Mutating a nanobody against limonene-1,2-epoxide hydrolase

The target is a bacterial limonene-1,2-epoxide hydrolase: MNNTTRALKFIEHWNNRDIDGIMDAMTDDCFYHNIPMDPQRGKEEIRPSLEAFIQMASNIEWIVHNIAENSDGIVLTERTDRFEINGQWMDILVMGVMEFKDGLICNWRDYFDMKAYEAETAKVLG

The starting nanobody, numbered sequentially along its chain, is: QVKLQESGGGLVQPGGSLRLSCASSVPVSIMVFLGWYRQAPGKQRELVAGITQDGRISYADSVKGRFTISRDDAKNTVFLQMNSLTTEDTAVYYCNAKLLENLILYIYWGQGTQVTVSS

Here is the predicted structure of the unmutated complex.
């Protein structure tokens, strides 16, 4: 199984709001960085942050527009990450990087425009 | 704007106990994660104990059975009770809080308190 398939399965866990599937796809010491914000390291930190976010959303739809894997097994994705919150959709354009160790994500970085993110959060939160 | 202040560090003999406190300028009950981290000289900062908003507790393997994390929501304080201390526990201990506000994750650190275990 190549890492492209692993990345698509990881994204499907998000679409299913499956926190256990999301966490099981990561190494115990995984590095997670939404680039405009502070990074997190390790499942113990990452899980409660992701759970809180998922619990706010009634639906999640991450749409992969383009995906590529380089010769080192690093996966790059171009996505629209959609979250339905308070009956409204927020849409975030994201470029993501996933690095793998032994078939698990060990480093996950998402690049996006912070001002666009803030505008979307204001829309759905009022 | 959120301020975390640790206290309770100091010098203690092996086998001794210390209780660390972390006072928060805002309610600890709204934090999605509260944690104690430590950094020994020449080492990376590591998570020692964490407690989630809904009360799930975790510990590093090296401290299980000896350390206890707790929080007092009325006092906006997080504690770390450290028993059966060894020289390997010598480090600067940091309080950490994670707040999800308006779908933005904010991470706050205290200034740290020194714990020294020495005979």
């Amino acid at each position: 199984m190549n890492n492209t398939t692993r990345a698509l399965k990881f994204i499907e866990h998000w679409n299913n709001r499956d926190i256990d599937g999301i966490m099981d796809a990561m190494t115990d010491d995984c590095f997670y960085h939404n680039i405009p914000m502070d990074p997190q390291r390790g499942k113990e930190e990452i899980r409660p942050s992701l759970e809180a976010f998922i619990q706010m959303a009634s639906n999640i739809e991450w749409i992969v527009h383009n995906i590529a894997e380089n010769s080192d097994g690093i996966v790059l994705t171009e996505r629209t990450d959609r979250f339905e919150i308070n009956g409204q959709w927020m849409d975030i354009l994201v470029m993501g990087v996933m690095e793998f160790k032994d078939g698990l994500i060990c480093n996950w970085r998402d690049y996006f425009d912070m001002k666009a993110y803030e505008a979307e959060t204001a829309k759905v939160l009022g | 704007q959120v301020k975390l202040q640790e206290s309770g560090g100091g010098l203690v003999q092996p086998g001794g106990s210390l209780r660390l406190s972390c006072a928060s300028s805002v309610p600890v009950s709204i934090m999605v994660f509260l944690g104690w981290y430590r950094q020994a000289p020449g080492k990376q900062r590591e998570l020692v104990a964490g407690i989630t908003q809904d009360g799930r507790i975790s510990y590093a393997d090296s401290v299980k059975g000896r350390f206890t994390i707790s929080r007092d929501d009325a006092k906006n304080t997080v504690f770390l009770q450290m028993n059966s201390l060894t020289t390997e526990d010598t480090a600067v201990y940091y309080c950490n809080a994670k707040l999800l506000e308006n779908l933005i994750l904010y991470i706050y650190w205290g200034q740290g308190t020194q714990v020294t275990v020495s005979s």

Every structure and binding outcome here comes from computation, not from experimental measurement.

The starting nanobody is the first template, the design that a candidate must beat to be carried forward. The first candidate carries R56Q in CDR2, where the binder's Arg56 forms a salt bridge with the target's Glu51 and lies near its like-charged Arg47. The mutation is expected to reduce affinity and is not kept. Gln56 finds no lasting partner and contacts shift elsewhere, with the binder's Tyr37 losing its hydrogen bond to the target's Glu45. A neutral amide probably cannot replace the charge pairing.

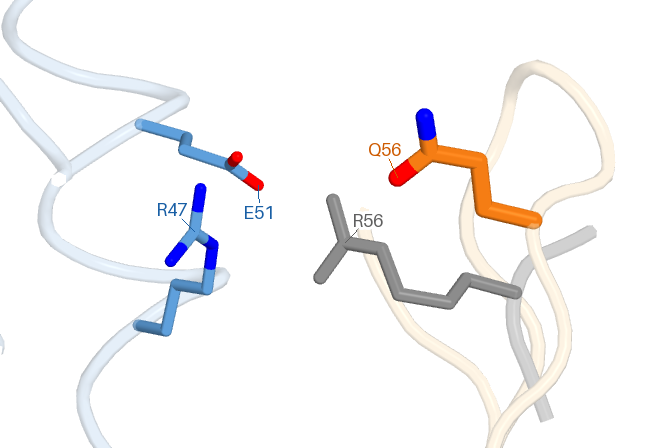
R56Q beside the target's Arg47 and Glu51, with the old side chain in gray, the new one in orange and target residues in blue. Dashes in these pictures mark polar contacts in a single prediction; a bond that most other predictions lack is treated as absent in the text.

R56L replaces the same salt-bridging arginine with leucine. Predicted binding is greatly reduced, and the complex cannot be modelled reliably. A purely hydrophobic side chain seems a poor match for this charged stretch of target helix.

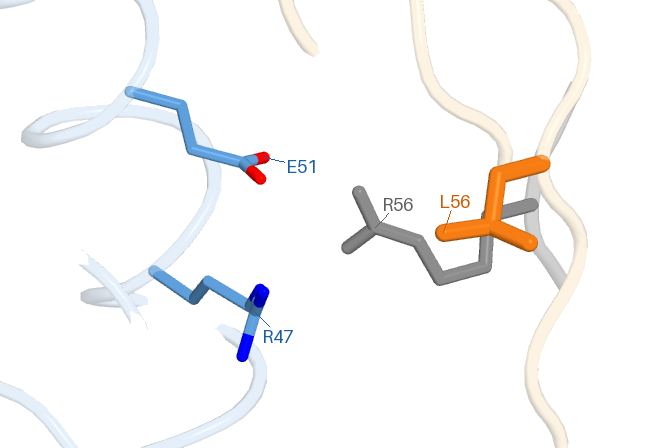
R56L with the target's Arg47 and Glu51.

The next candidate combines K98E and N102W in CDR3. The binder's Lys98 lies against the target's Gln40 and forms a salt bridge with Glu45, while the binder's Asn102 touches the target's Leu125. The pair is predicted to be neutral, so the template stays. The nanobody, however, docks differently. Glu98 has no stable contact, and Trp102 packs against the target's Met37, Met114, Tyr117 and Glu118, with a backbone hydrogen bond to Tyr117. New packing may offset the lost salt bridge, but neither mutation can be judged alone.

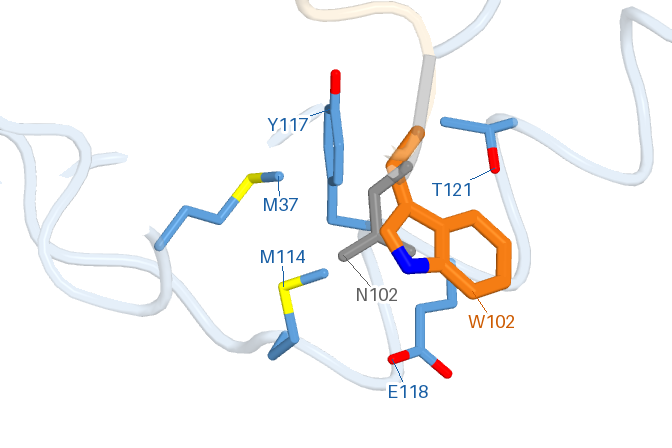
N102W, with the old binder laid onto the new pose, among the target's Met37, Met114, Tyr117, Glu118 and Thr121.

I104R and I107H alter two CDR3 isoleucines. Ile104 rests on the target's Met114 and Tyr117, and Ile107 on its loop residue Asp38. Together the mutations are predicted to be strongly deleterious, leaving no dependable pose. Placing a charge against methionine and an aromatic ring could be costly, although the histidine may also contribute.

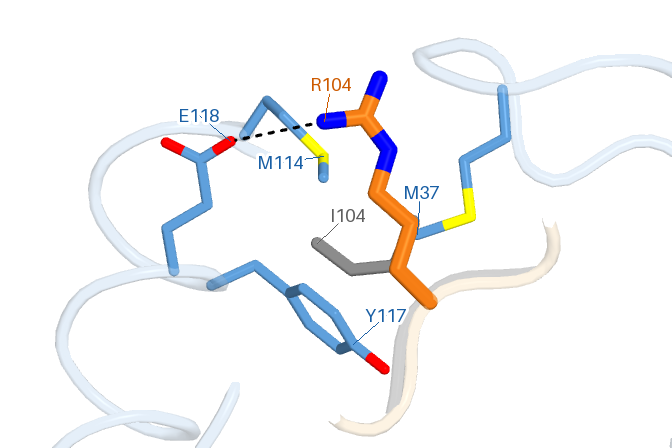
I104R near the target's Met37, Met114, Tyr117 and Glu118.

L100I changes the branching of a CDR3 side chain that packs against the target's Ala52 and Phe53. Predicted binding is essentially unchanged, and the template keeps its leucine. Ile100 touches the same residues, suggesting that this hydrophobic patch accepts either isomer.

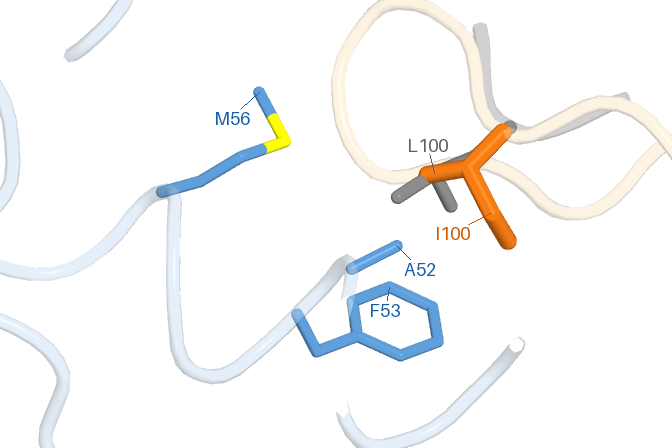
L100I with the target's Ala52, Phe53 and Met56.

In CDR1, F33R replaces the phenylalanine that lies on the target's Pro48. This is expected to reduce affinity sharply, and no convincing complex emerges. Aromatic rings stack well on proline, and a flexible, charged arginine probably cannot supply that surface, even with target glutamates nearby.

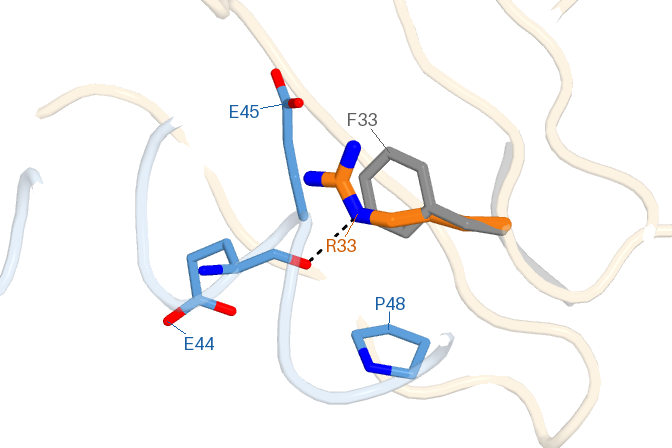
F33R near the target's Glu44, Glu45 and Pro48.

K98Y and I104G come together in CDR3, where Lys98 pairs with the target's Glu45 and Ile104 covers its Met114 and Tyr117. Predicted binding is much reduced, with the placement of the nanobody left uncertain. Tyrosine cannot form the salt bridge, while glycine removes a packing side chain and loosens the loop. Either could be responsible.

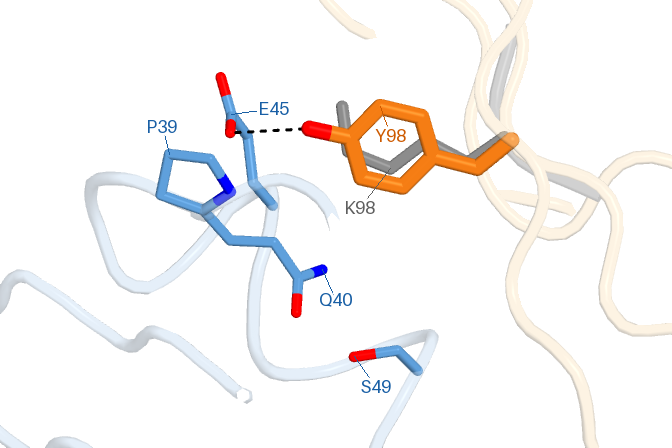
K98Y with the target's Pro39, Gln40, Glu45 and Ser49.

L103N puts an amide at CDR3 position 103. The leucine there nestles among the target's Phe53, Met56, Ile85, Thr121 and Leu125, and makes a backbone hydrogen bond to Tyr117. The mutation is predicted to be highly deleterious and gives no reliable structure. Asparagine is close to leucine in size, so the likely problem is burying a polar group in a largely hydrophobic pocket.

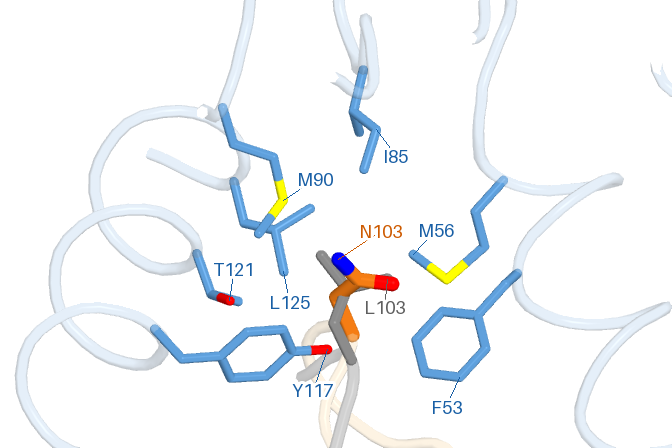
L103N among the target's Phe53, Met56, Ile85, Met90, Tyr117, Thr121 and Leu125.

R56I returns to the CDR2 arginine that pairs with the target's Glu51. A large loss of affinity is predicted, and the pose is unresolved. As with leucine, a nonpolar side chain appears less suited to these charged surroundings than even glutamine.

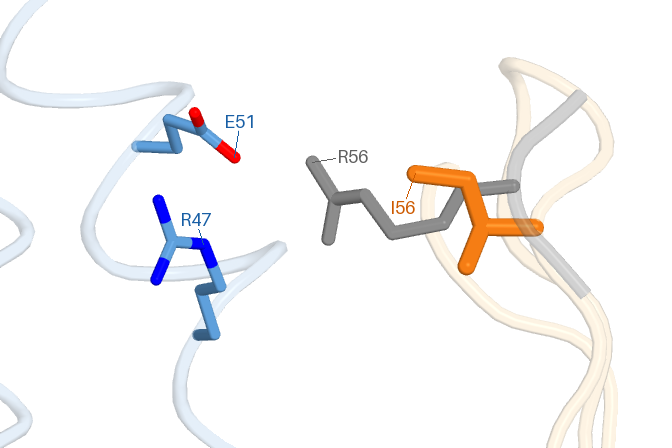
R56I with the target's Arg47 and Glu51.

Another candidate joins R56K, at that same salt bridge, to N102M, where the binder's asparagine touches the target's Leu125. The combination is expected to reduce affinity, and it yields no trustworthy pose. Lysine keeps the positive charge, so either arginine's reach and hydrogen-bonding geometry matter or the methionine is unfavorable. The pair cannot tell us which.

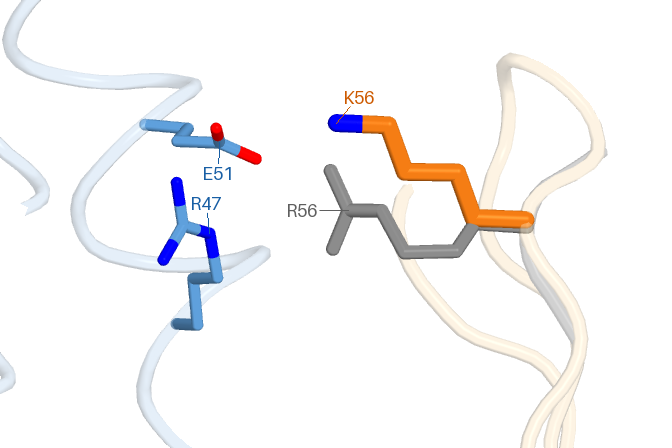
R56K with the target's Arg47 and Glu51.

I104M and L105R change neighbors in CDR3. Ile104 contacts the target's Met114 and Tyr117, and Leu105 its Gln40 and Ser49. Predicted binding is severely reduced, without a well-defined complex. Methionine remains hydrophobic, which makes the long, charged arginine a natural suspect, but neither is tested separately.

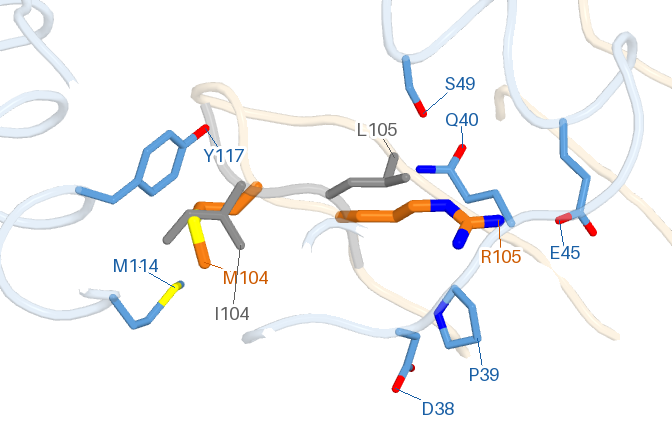
L105R and I104M with the target's Asp38, Pro39, Gln40, Glu45, Ser49, Met114 and Tyr117.

S58D is paired with I107Y. Ser58 in CDR2 hydrogen-bonds to the target's Glu44, and Ile107 in CDR3 leans on its Asp38. The result is predicted to be strongly deleterious, and the nanobody has no clear docking position. Aspartate may be repelled by Glu44, and the bulk of tyrosine may add to the cost.

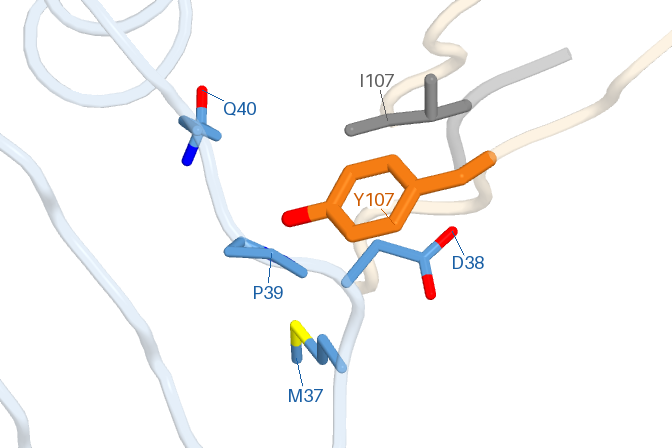
I107Y beside the target's Met37, Asp38, Pro39 and Gln40.

L103I and I107N follow, changing the CDR3 leucine in the target's hydrophobic pocket and the isoleucine against its Asp38. The pair is expected to enhance affinity, and this candidate becomes the template. Ile103 keeps the pocket contacts and the backbone hydrogen bond, and in this model also reaches the target's Met90. Asn107 still touches Asp38. Elsewhere, the binder's Leu100 gains contact with the target's Met56, while its Lys98 leaves the target's Gln40. A better pocket fit and a polar neighbor for aspartate are both plausible explanations, so the credit belongs to the pair.

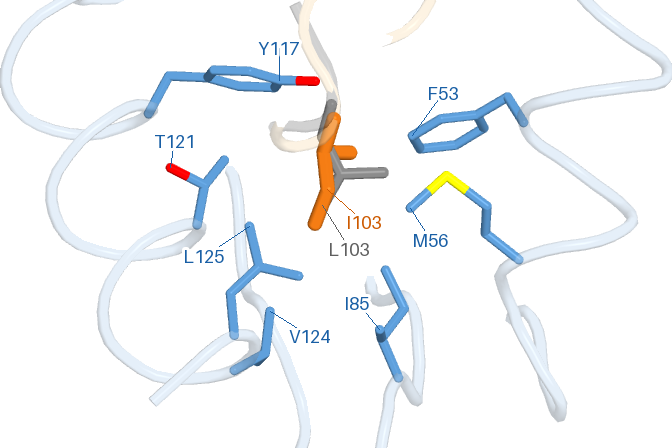
L103I among the target's Phe53, Met56, Ile85, Tyr117, Thr121, Val124 and Leu125.

On this template, L100Y replaces the CDR3 leucine that covers the target's Ala52, Phe53 and Met56. Predicted binding is greatly improved, and the candidate takes over as template. Tyr100 retains those contacts, extends onto the target's Ser49 and hydrogen-bonds to that residue's backbone. Tyrosine probably suits the site because it covers the hydrophobic patch and adds a polar anchor, which neither leucine nor isoleucine provides.

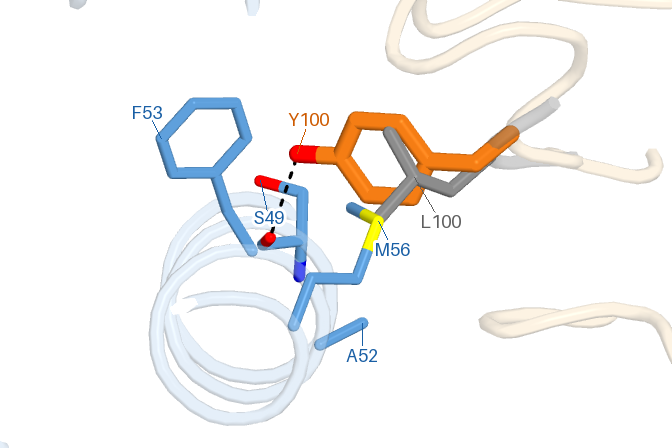
L100Y with the target's Ser49, Ala52, Phe53 and Met56.

F33V and L105N alter the CDR1 ring on the target's Pro48 and the CDR3 leucine on its Ser49. They are expected to reduce affinity substantially, and no credible pose is found. Both take away nonpolar surface that faces the same target helix. This fits the earlier results with arginine at these positions, though the cost cannot be divided between them.

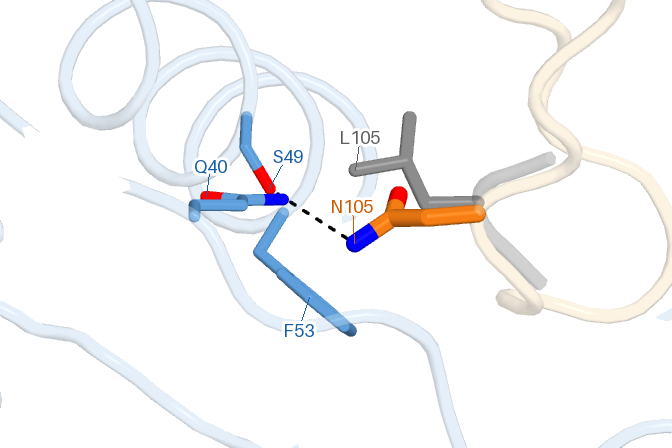
L105N near the target's Gln40, Ser49 and Phe53.

Y100T and I103V shorten two CDR3 side chains: the tyrosine spanning the target's Ser49, Ala52, Phe53 and Met56, and the isoleucine in the adjoining pocket. This candidate is predicted to be highly deleterious, and its binding mode is undetermined. Threonine probably cannot cover the same surface, and valine may leave the pocket underfilled.

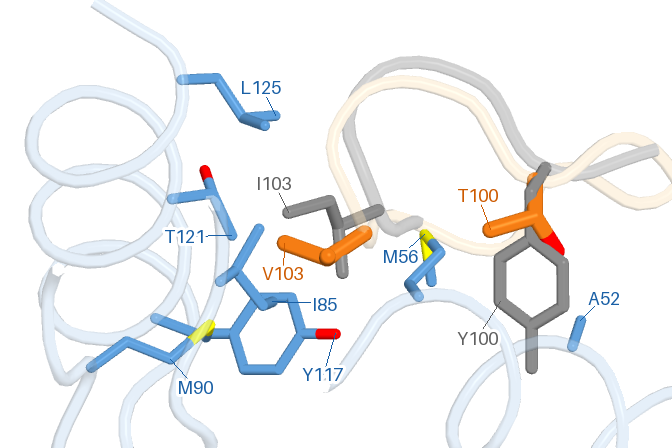
I103V and Y100T with the target's Ala52, Met56, Ile85, Met90, Tyr117, Thr121 and Leu125.

V32L and N107Y enlarge two side chains. In the current template, Val32 of CDR1 touches the target's Ala52, and Asn107 only grazes its Asp38. Predicted binding is far weaker. Yet Leu32 adds contacts with the target's Pro48 and Ser49, and Tyr107 packs against its Asp38 and Gln40, hydrogen-bonding to the latter. The binder's Leu105 does lose the target's Ser49, perhaps through crowding, but the contacts do not explain so large a drop.

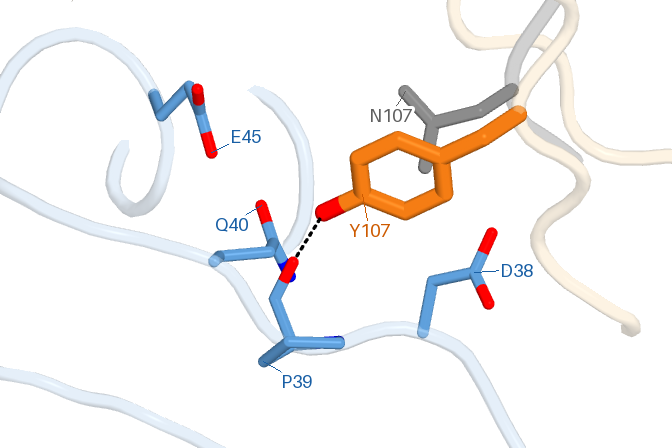
N107Y with the target's Asp38, Pro39, Gln40 and Glu45.

R56E is combined with N107Y. In this template the binder's Arg56 remains near the target's Arg47 but shows no steady salt bridge to Glu51, and Asn107 again just brushes the target's Asp38. The pair is expected to reduce affinity greatly, so the template stands. Glu56 finds no consistent partner and may be repelled by Glu51. Tyr107 packs against the target's Asp38 and Gln40, hydrogen-bonding to Gln40 and to the Asp38 backbone, while the binder's Leu105 again loses Ser49. The recurring pattern casts suspicion on Tyr107, although it is never tested alone.

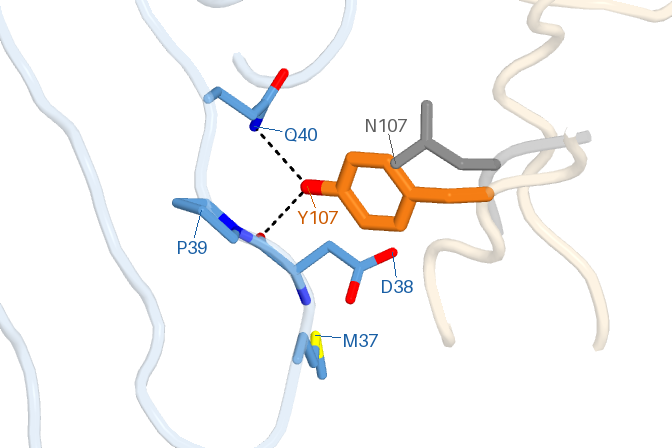
N107Y with the target's Met37, Asp38, Pro39 and Gln40.

The best design overall carries L100Y, L103I and I107N. Its interface is modelled with confidence, and its predicted binding is far better than that of the starting nanobody: QVKLQESGGGLVQPGGSLRLSCASSVPVSIMVFLGWYRQAPGKQRELVAGITQDGRISYADSVKGRFTISRDDAKNTVFLQMNSLTTEDTAVYYCNAKLYENIILYNYWGQGTQVTVSS

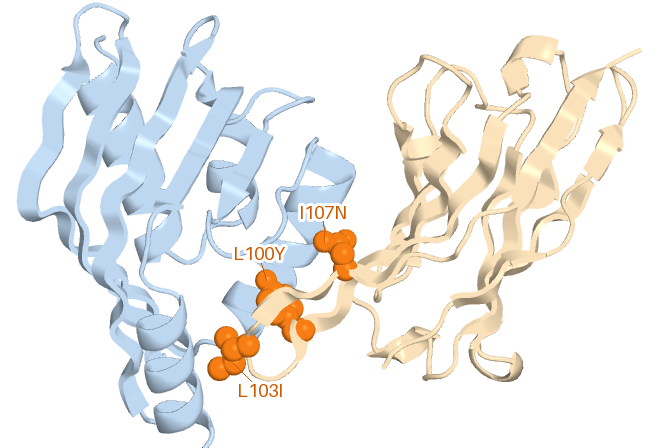
The whole final complex, with the target in pale blue, the binder in pale orange and the side chains that differ from the start as orange spheres.

The predictions favor a binder whose CDR3 fills the target's hydrophobic surfaces. Position 103 calls for isoleucine or leucine in the pocket lined by the target's Phe53, Met56, Ile85, Thr121 and Leu125. Position 100 does best with tyrosine, which covers the target's Ala52, Phe53 and Met56 while bonding to its Ser49 backbone. Around these, the favored design keeps Phe33 on the target's Pro48, Ile104 on its Met114 and Tyr117, and Leu105 on its Ser49, though the evidence at 104 and 105 comes only from paired mutations.

The acidic end of the target helix is met by the binder's Lys98 and by the framework residues Tyr37, at Glu45, and Leu47, at Glu44. Arginine is preferred at binder position 56 over every replacement tried, even though its salt bridge does not persist in the final model. A modest polar residue is accommodated at binder position 107.

The predictions argue against a polar side chain at binder position 103, arginine at 33 and hydrophobic residues at 56. More tentatively, they disfavor shrinking the main CDR3 anchors, adding acidic residues opposite the target's Glu44 or Glu51, and placing a bulky ring at binder position 107, even when it makes new hydrogen bonds.